Client: The target is a ubiquitin-like domain-containing protein from Micrococcales.

Its sequence: MPDRHIDISLEFNGQQLDLRVPTAVTLLRLSELIGTVLAQRGIRMPPRWRLRLKDKALALGDYDVIDDFPVGDGDVFQVVSAAD

The starting minibinder: SKEIEKAKKELRKLLEEAFKDNGIEVKSIEIVKKAKSASPSKEPVYLARVSLDFKKGAKLVGFPKSDFGKDPKISVLYFPQTGGILIVKDKKQ

Co-folded model of the target and the binder:
Amino acid sequence: MPDRHIDISLEFNGQQLDLRVPTAVTLLRLSELIGTVLAQRGIRMPPRWRLRLKDKALALGDYDVIDDFPVGDGDVFQVVSAAD
Amino acid sequence: SKEIEKAKKELRKLLEEAFKDNGIEVKSIEIVKKAKSASPSKEPVYLARVSLDFKKGAKLVGFPKSDFGKDPKISVLYFPQTGGILIVKDKKQ
């Protein structure tokens, strides 16, 4: 089973990480993987946060599989507070 | 240890598959530490440093060759329960 990956940037608190991430995963699973990277780097996150695509009118829910959407190399995910 | 060597073997297979069409080979894998993920299940994760060999014409989108020094390396998180990997671009090349 090929595990397709894309190259994306993660924006948070005015900073950026460049990542290569799997796409045969839900947005929720992707958030867990990214949260692990951030934790391992000692980056503090809001208690509730989610990923949002920058500059795209594309809203994914937690159970949407990334592969099913037009998300690809060069896209930027933002860490945003899931407040409200 | 046997656990670490098993993790290296499985990680090598995953990375070789992920890079086979990019002209990139895996030279070596060093497991830096074993940790727990940030998920509610606290699944195990291996943090690895992986040395790469870029063949002529090799390309990795978002990882331009100019960002690597003489010894190209990446940081990888390996989640053995699901076989997932996540690659982090090292800013120190």

How does it sit?

Consultant: The structures, and every verdict on whether an edit helps, hurts or leaves binding alone, are computed rather than measured. The binder's fourth strand pairs with a target strand, backbone to backbone, at target Asp18 and Arg20. Binder Leu77, Phe79, Leu86 and Val88 cover a target helix around Leu33, Thr36 and Val37, a patch flanked by the target's Arg29 and Arg41.

Client: What does I85D do?

Consultant: Binder Ile85, in the fourth strand, holds target His5 through a backbone hydrogen bond. With aspartate, the modelled interaction gets much stronger. Asp85 keeps that bond and also hydrogen-bonds to His5 through its side chain, which probably explains the gain. This mutant becomes the baseline.

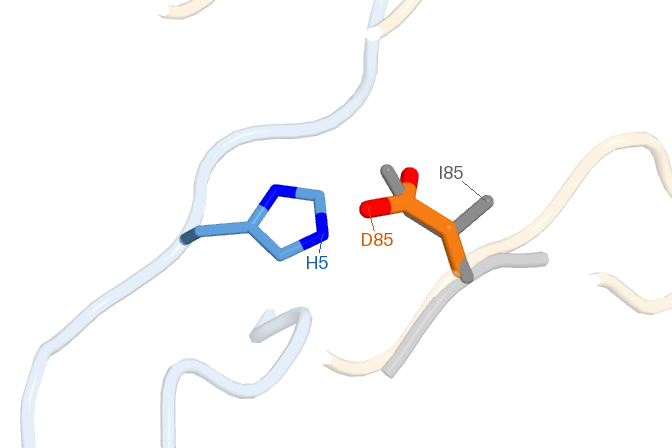
I85D beside target His5, with the old side chain gray, the new one orange and target residues blue. The close-ups each come from a single predicted structure, whose polar contacts are dashed; the description keeps to bonds found in a majority of the models.

Client: And V88I?

Consultant: Binder Val88 nestles against target Leu19, Val37 and Arg41. The calculation strongly disfavors the mutant. Ile88 reaches target Leu17 but leaves Arg41, suggesting that an extra methylene fits this site poorly. Valine stays.

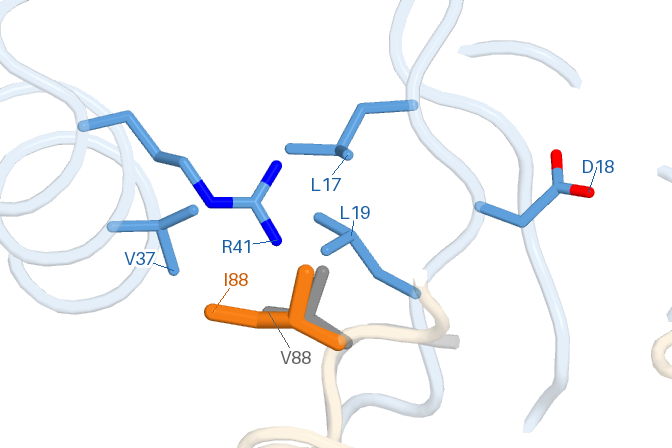
V88I with target Leu17, Asp18, Leu19, Val37 and Arg41.

Client: What about I87L next door?

Consultant: Binder Ile87 pairs its backbone with target Arg20 and rests against that residue. By the model, the mutant is far less likely to bind. Leu87 makes the same contacts, so they don't explain the drop. Perhaps beta-branched isoleucine holds the strand's shape better.

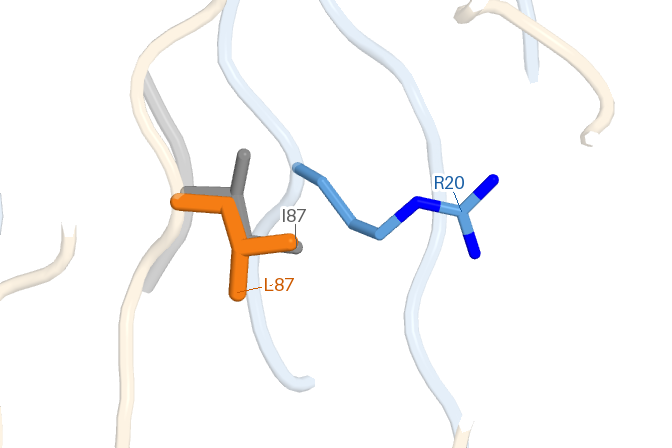
I87L beside target Arg20.

Client: How does S75D fare?

Consultant: Ser75, in the binder's third strand, only grazes target Arg41. The modelled interaction gets much weaker. Asp75 forms a salt bridge with Arg41, but binder Asp90 loses its own, and binder Lys89 parts from target Asp7. The new charge pair seems to come at the expense of existing ones.

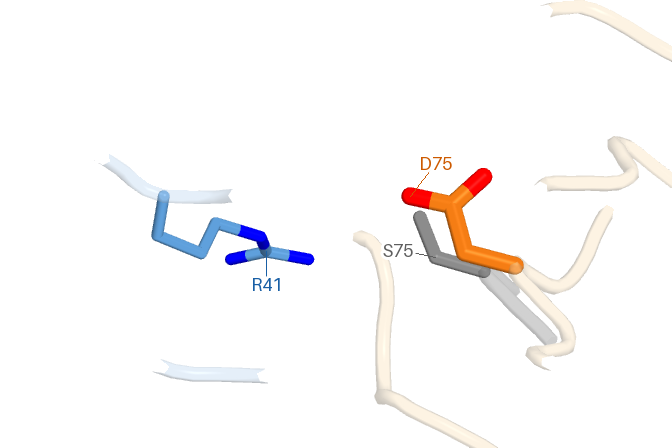
S75D beside target Arg41.

Client: What happens with D85L?

Consultant: Binder Asp85 bonds to target His5 through both backbone and side chain. Leucine is heavily disfavored by the calculation. It keeps the backbone bond and touches His5, but its side chain cannot hydrogen-bond. Other contacts shift too, though the poor showing of both leucine and isoleucine suggests that His5 prefers a polar partner.

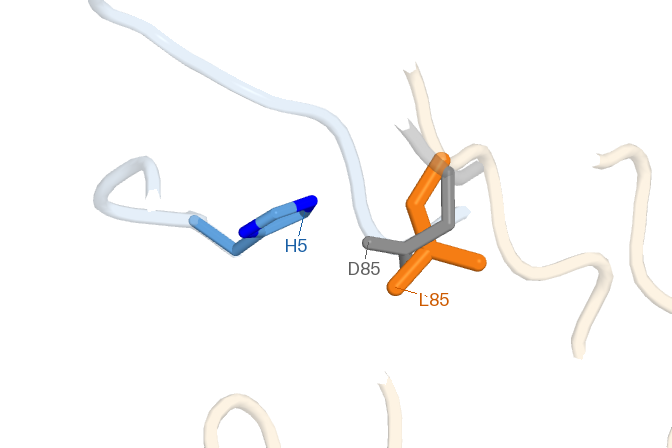
D85L beside target His5.

Client: And S37N?

Consultant: Ser37, in a binder loop, lies against target Thr36. The model rates this mutant much less likely to bind and cannot place it reliably, so there are no new contacts to interpret. Asparagine may be too large here, but that is a guess.

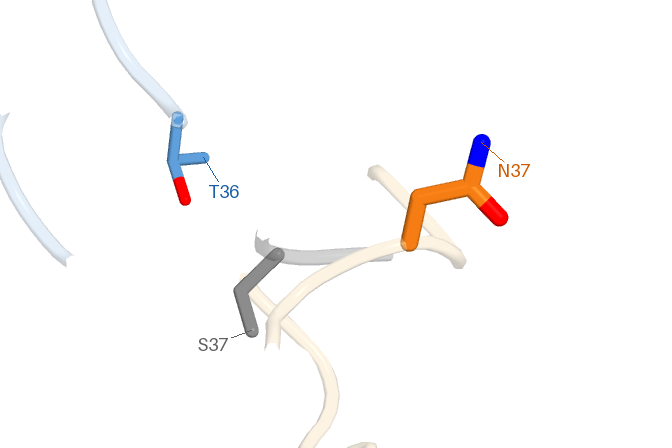
S37N near target Thr36.

Client: What does L86W do?

Consultant: Binder Leu86 sits among target Val21, Leu33 and Val37. The modelled interaction gets weaker. Trp86 instead lies against target His5 and makes a backbone hydrogen bond to it, while the binder shifts and its Asp85 loses that backbone bond. The indole is probably too bulky for the hydrophobic pocket.

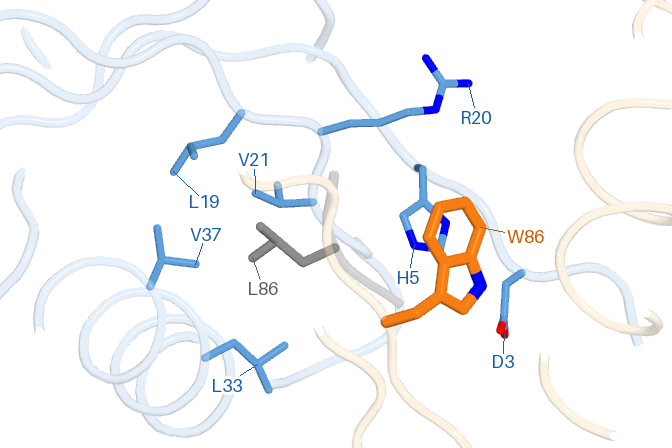
L86W with target residues including His5, Val21, Leu33 and Val37.

Client: How about G84E?

Consultant: Gly84, in the binder's fourth strand, has no lasting contact with the target. The calculation favors the mutant. Glu84 lies along target Arg29 and Leu33 and forms a salt bridge with Arg29, which binder Thr82 also hydrogen-bonds. Glutamate plausibly fills empty space with its stem while its tip matches the charge. The baseline now carries G84E/I85D.

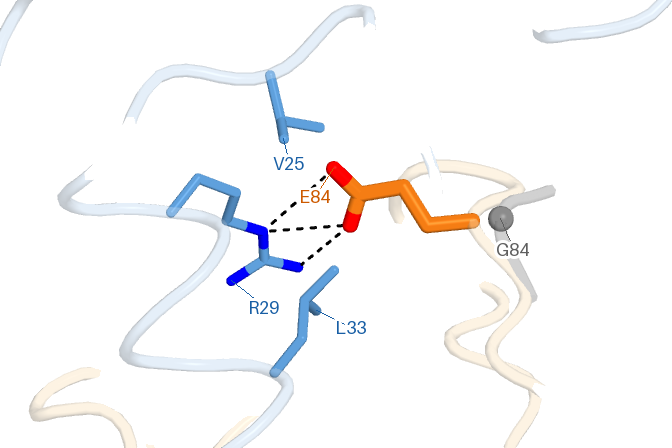
G84E with target Val25, Arg29 and Leu33.

Client: What about E43I/F63I?

Consultant: Both are in binder loops. Glu43 forms a salt bridge with target Arg29, though near the like-charged target Glu32, and Phe63 leans on target Arg20. The modelled interaction becomes far weaker. Ile43 hardly reaches Arg29, and Ile63 makes no stable contact. Either loss could be responsible, and this mutant cannot separate them.

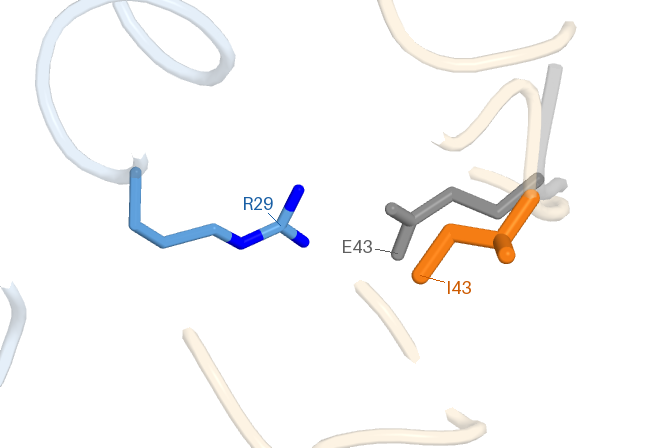
E43I beside target Arg29.

Client: And N22E?

Consultant: Asn22, in a binder loop, has no regular partner on the target. The calculation is essentially indifferent. Glu22 finds no partner either, which is presumably why, and the baseline stands.

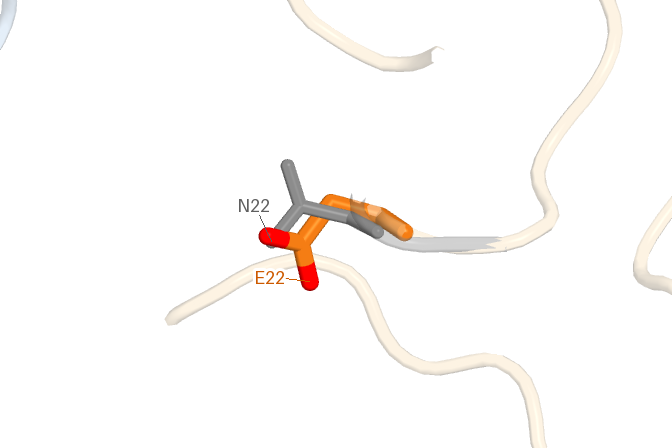
N22E, with no target residue near enough to draw.

Client: What comes of A18N?

Consultant: Ala18, in the binder's first helix, makes no persistent target contact. By the model, the mutant is about as likely to bind as the baseline. Asn18 touches target His5 and hydrogen-bonds to it and to target Arg20. Those bonds may only repay the cost of taking polar groups out of water. Alanine is kept.

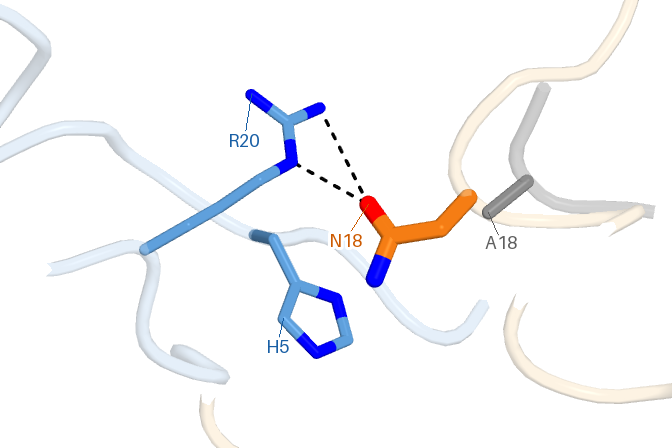
A18N with target His5 and Arg20.

Client: How does E84Y compare?

Consultant: Binder Glu84 touches target Leu33 and pairs its charge with target Arg29. Tyrosine is disfavored by the calculation. It retains contact with both and extends to target Pro22 and Val25, but forfeits the salt bridge. Charge appears to matter more here than wider coverage.

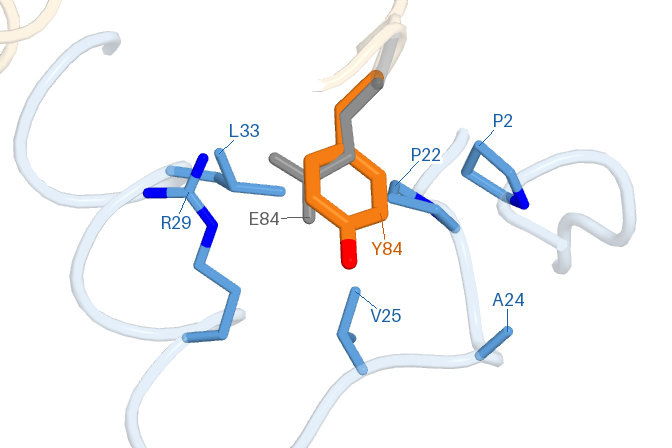
E84Y with target residues including Pro22, Val25, Arg29 and Leu33.

Client: And A35L/F63W?

Consultant: Binder Ala35, in the first strand, just brushes target Gln40, while binder Phe63 rests on target Arg20. The modelled interaction is about unchanged. Leu35 settles against Gln40, but binder Lys33 loses its hydrogen bond there, and Trp63 only skims target Asp7 and Arg20. Gains and losses may cancel, and neither edit is kept.

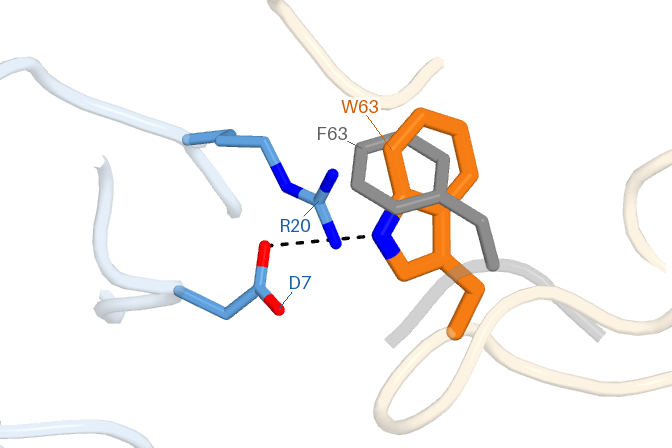
F63W with target Asp7 and Arg20.

Client: What does A38L/T82Q do?

Consultant: In the binder's loops, Ala38 sits against target Gly35 and makes a backbone hydrogen bond to target Thr36, while Thr82 hydrogen-bonds to target Arg29. Binding is much less likely by the model, which finds no dependable arrangement for the complex. Leucine might crowd the target helix, but the blame cannot be assigned to either edit.

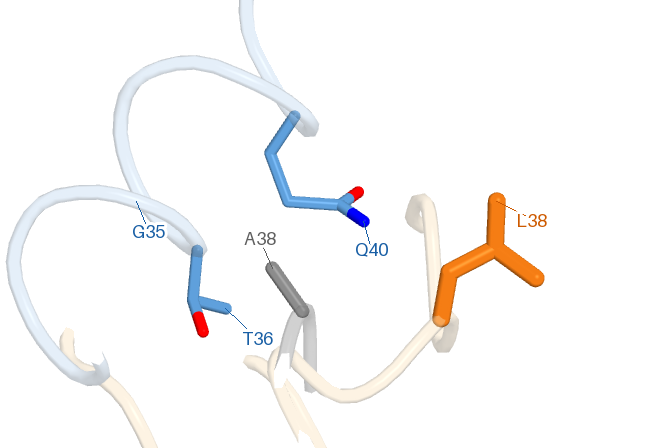
A38L laid onto the baseline's pose, with target Gly35, Thr36 and Gln40.

Client: What about V61G/L77Y?

Consultant: In the baseline, binder loop residue Val61 has only glancing contact with target Asp7, Arg20 and Asp73. Binder Leu77, in the third strand, covers target Thr36 and Val37. The modelled interaction gets stronger. Tyr77 lies against target Val37 and Gln40 and hydrogen-bonds to target Arg41, as binder Ser75 now does, while Gly61 scarcely meets Asp7. A ring with a polar tip plausibly suits the rim of a hydrophobic patch, though either edit could supply the gain. Both join the baseline.

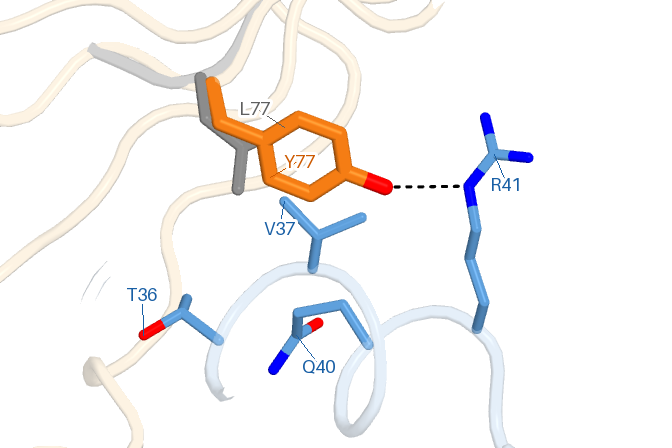
L77Y with target Thr36, Val37, Gln40 and Arg41.

Client: And E43K/F79W?

Consultant: Binder Glu43 pairs with target Arg29 close to target Glu32, and binder Phe79 covers target Leu33 and Thr36. The calculation rates the mutant about level, so the baseline stays. Trp79 covers the same residues, Lys43 has no settled contact, and binder Tyr77 loses its bond to target Arg41. Relief of repulsion or the larger ring may offset the losses, and the Glu43 salt bridge looks dispensable in this combination.

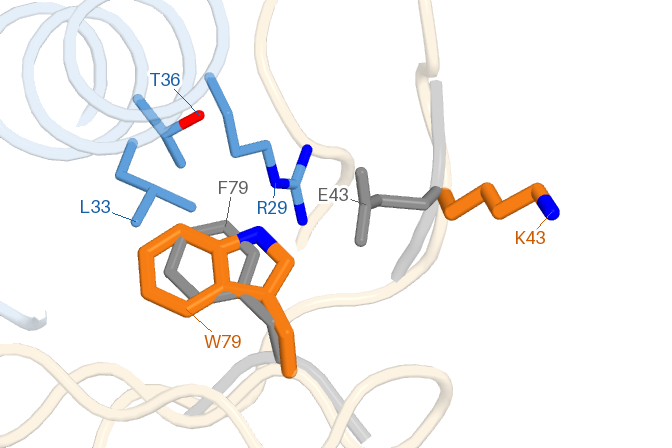
E43K/F79W with target Arg29, Leu33 and Thr36.

Client: Which design comes out best overall?

Consultant: The calculation favors V61G/L77Y/G84E/I85D, placing it far above the start, with a confidently predicted interface.

Its sequence: SKEIEKAKKELRKLLEEAFKDNGIEVKSIEIVKKAKSASPSKEPVYLARVSLDFKKGAKLGGFPKSDFGKDPKISVYYFPQTGEDLIVKDKKQ

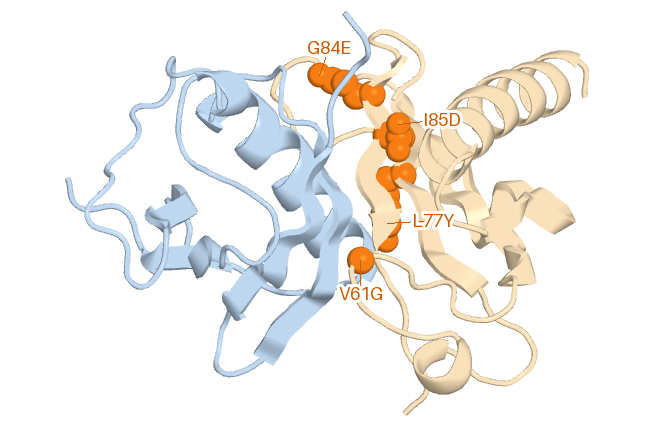
The whole final complex, target pale blue and binder pale orange, with side chains that differ from the start as orange spheres.

Client: So what does this target want from a binder?

Consultant: The predictions favor a paired strand with closely fitted hydrophobic side chains: binder Leu86 in the pocket, and beta-branched Ile87 and Val88 beside it. They favor acids just before these, with binder Glu84 facing target Arg29 and binder Asp85 facing target His5. Over the target helix, they support aromatic rings at binder positions 77 and 79, although Tyr77 is favored only as part of a pair with Gly61.

They disfavor extra bulk at binder positions 37, 86 and 88, leucine at 87, hydrophobic replacements for the acids at 84 and 85, and an acid at 75 that appears to compete for target Arg41. Added contacts alone do not ensure stronger predicted binding, so weigh each against what it displaces.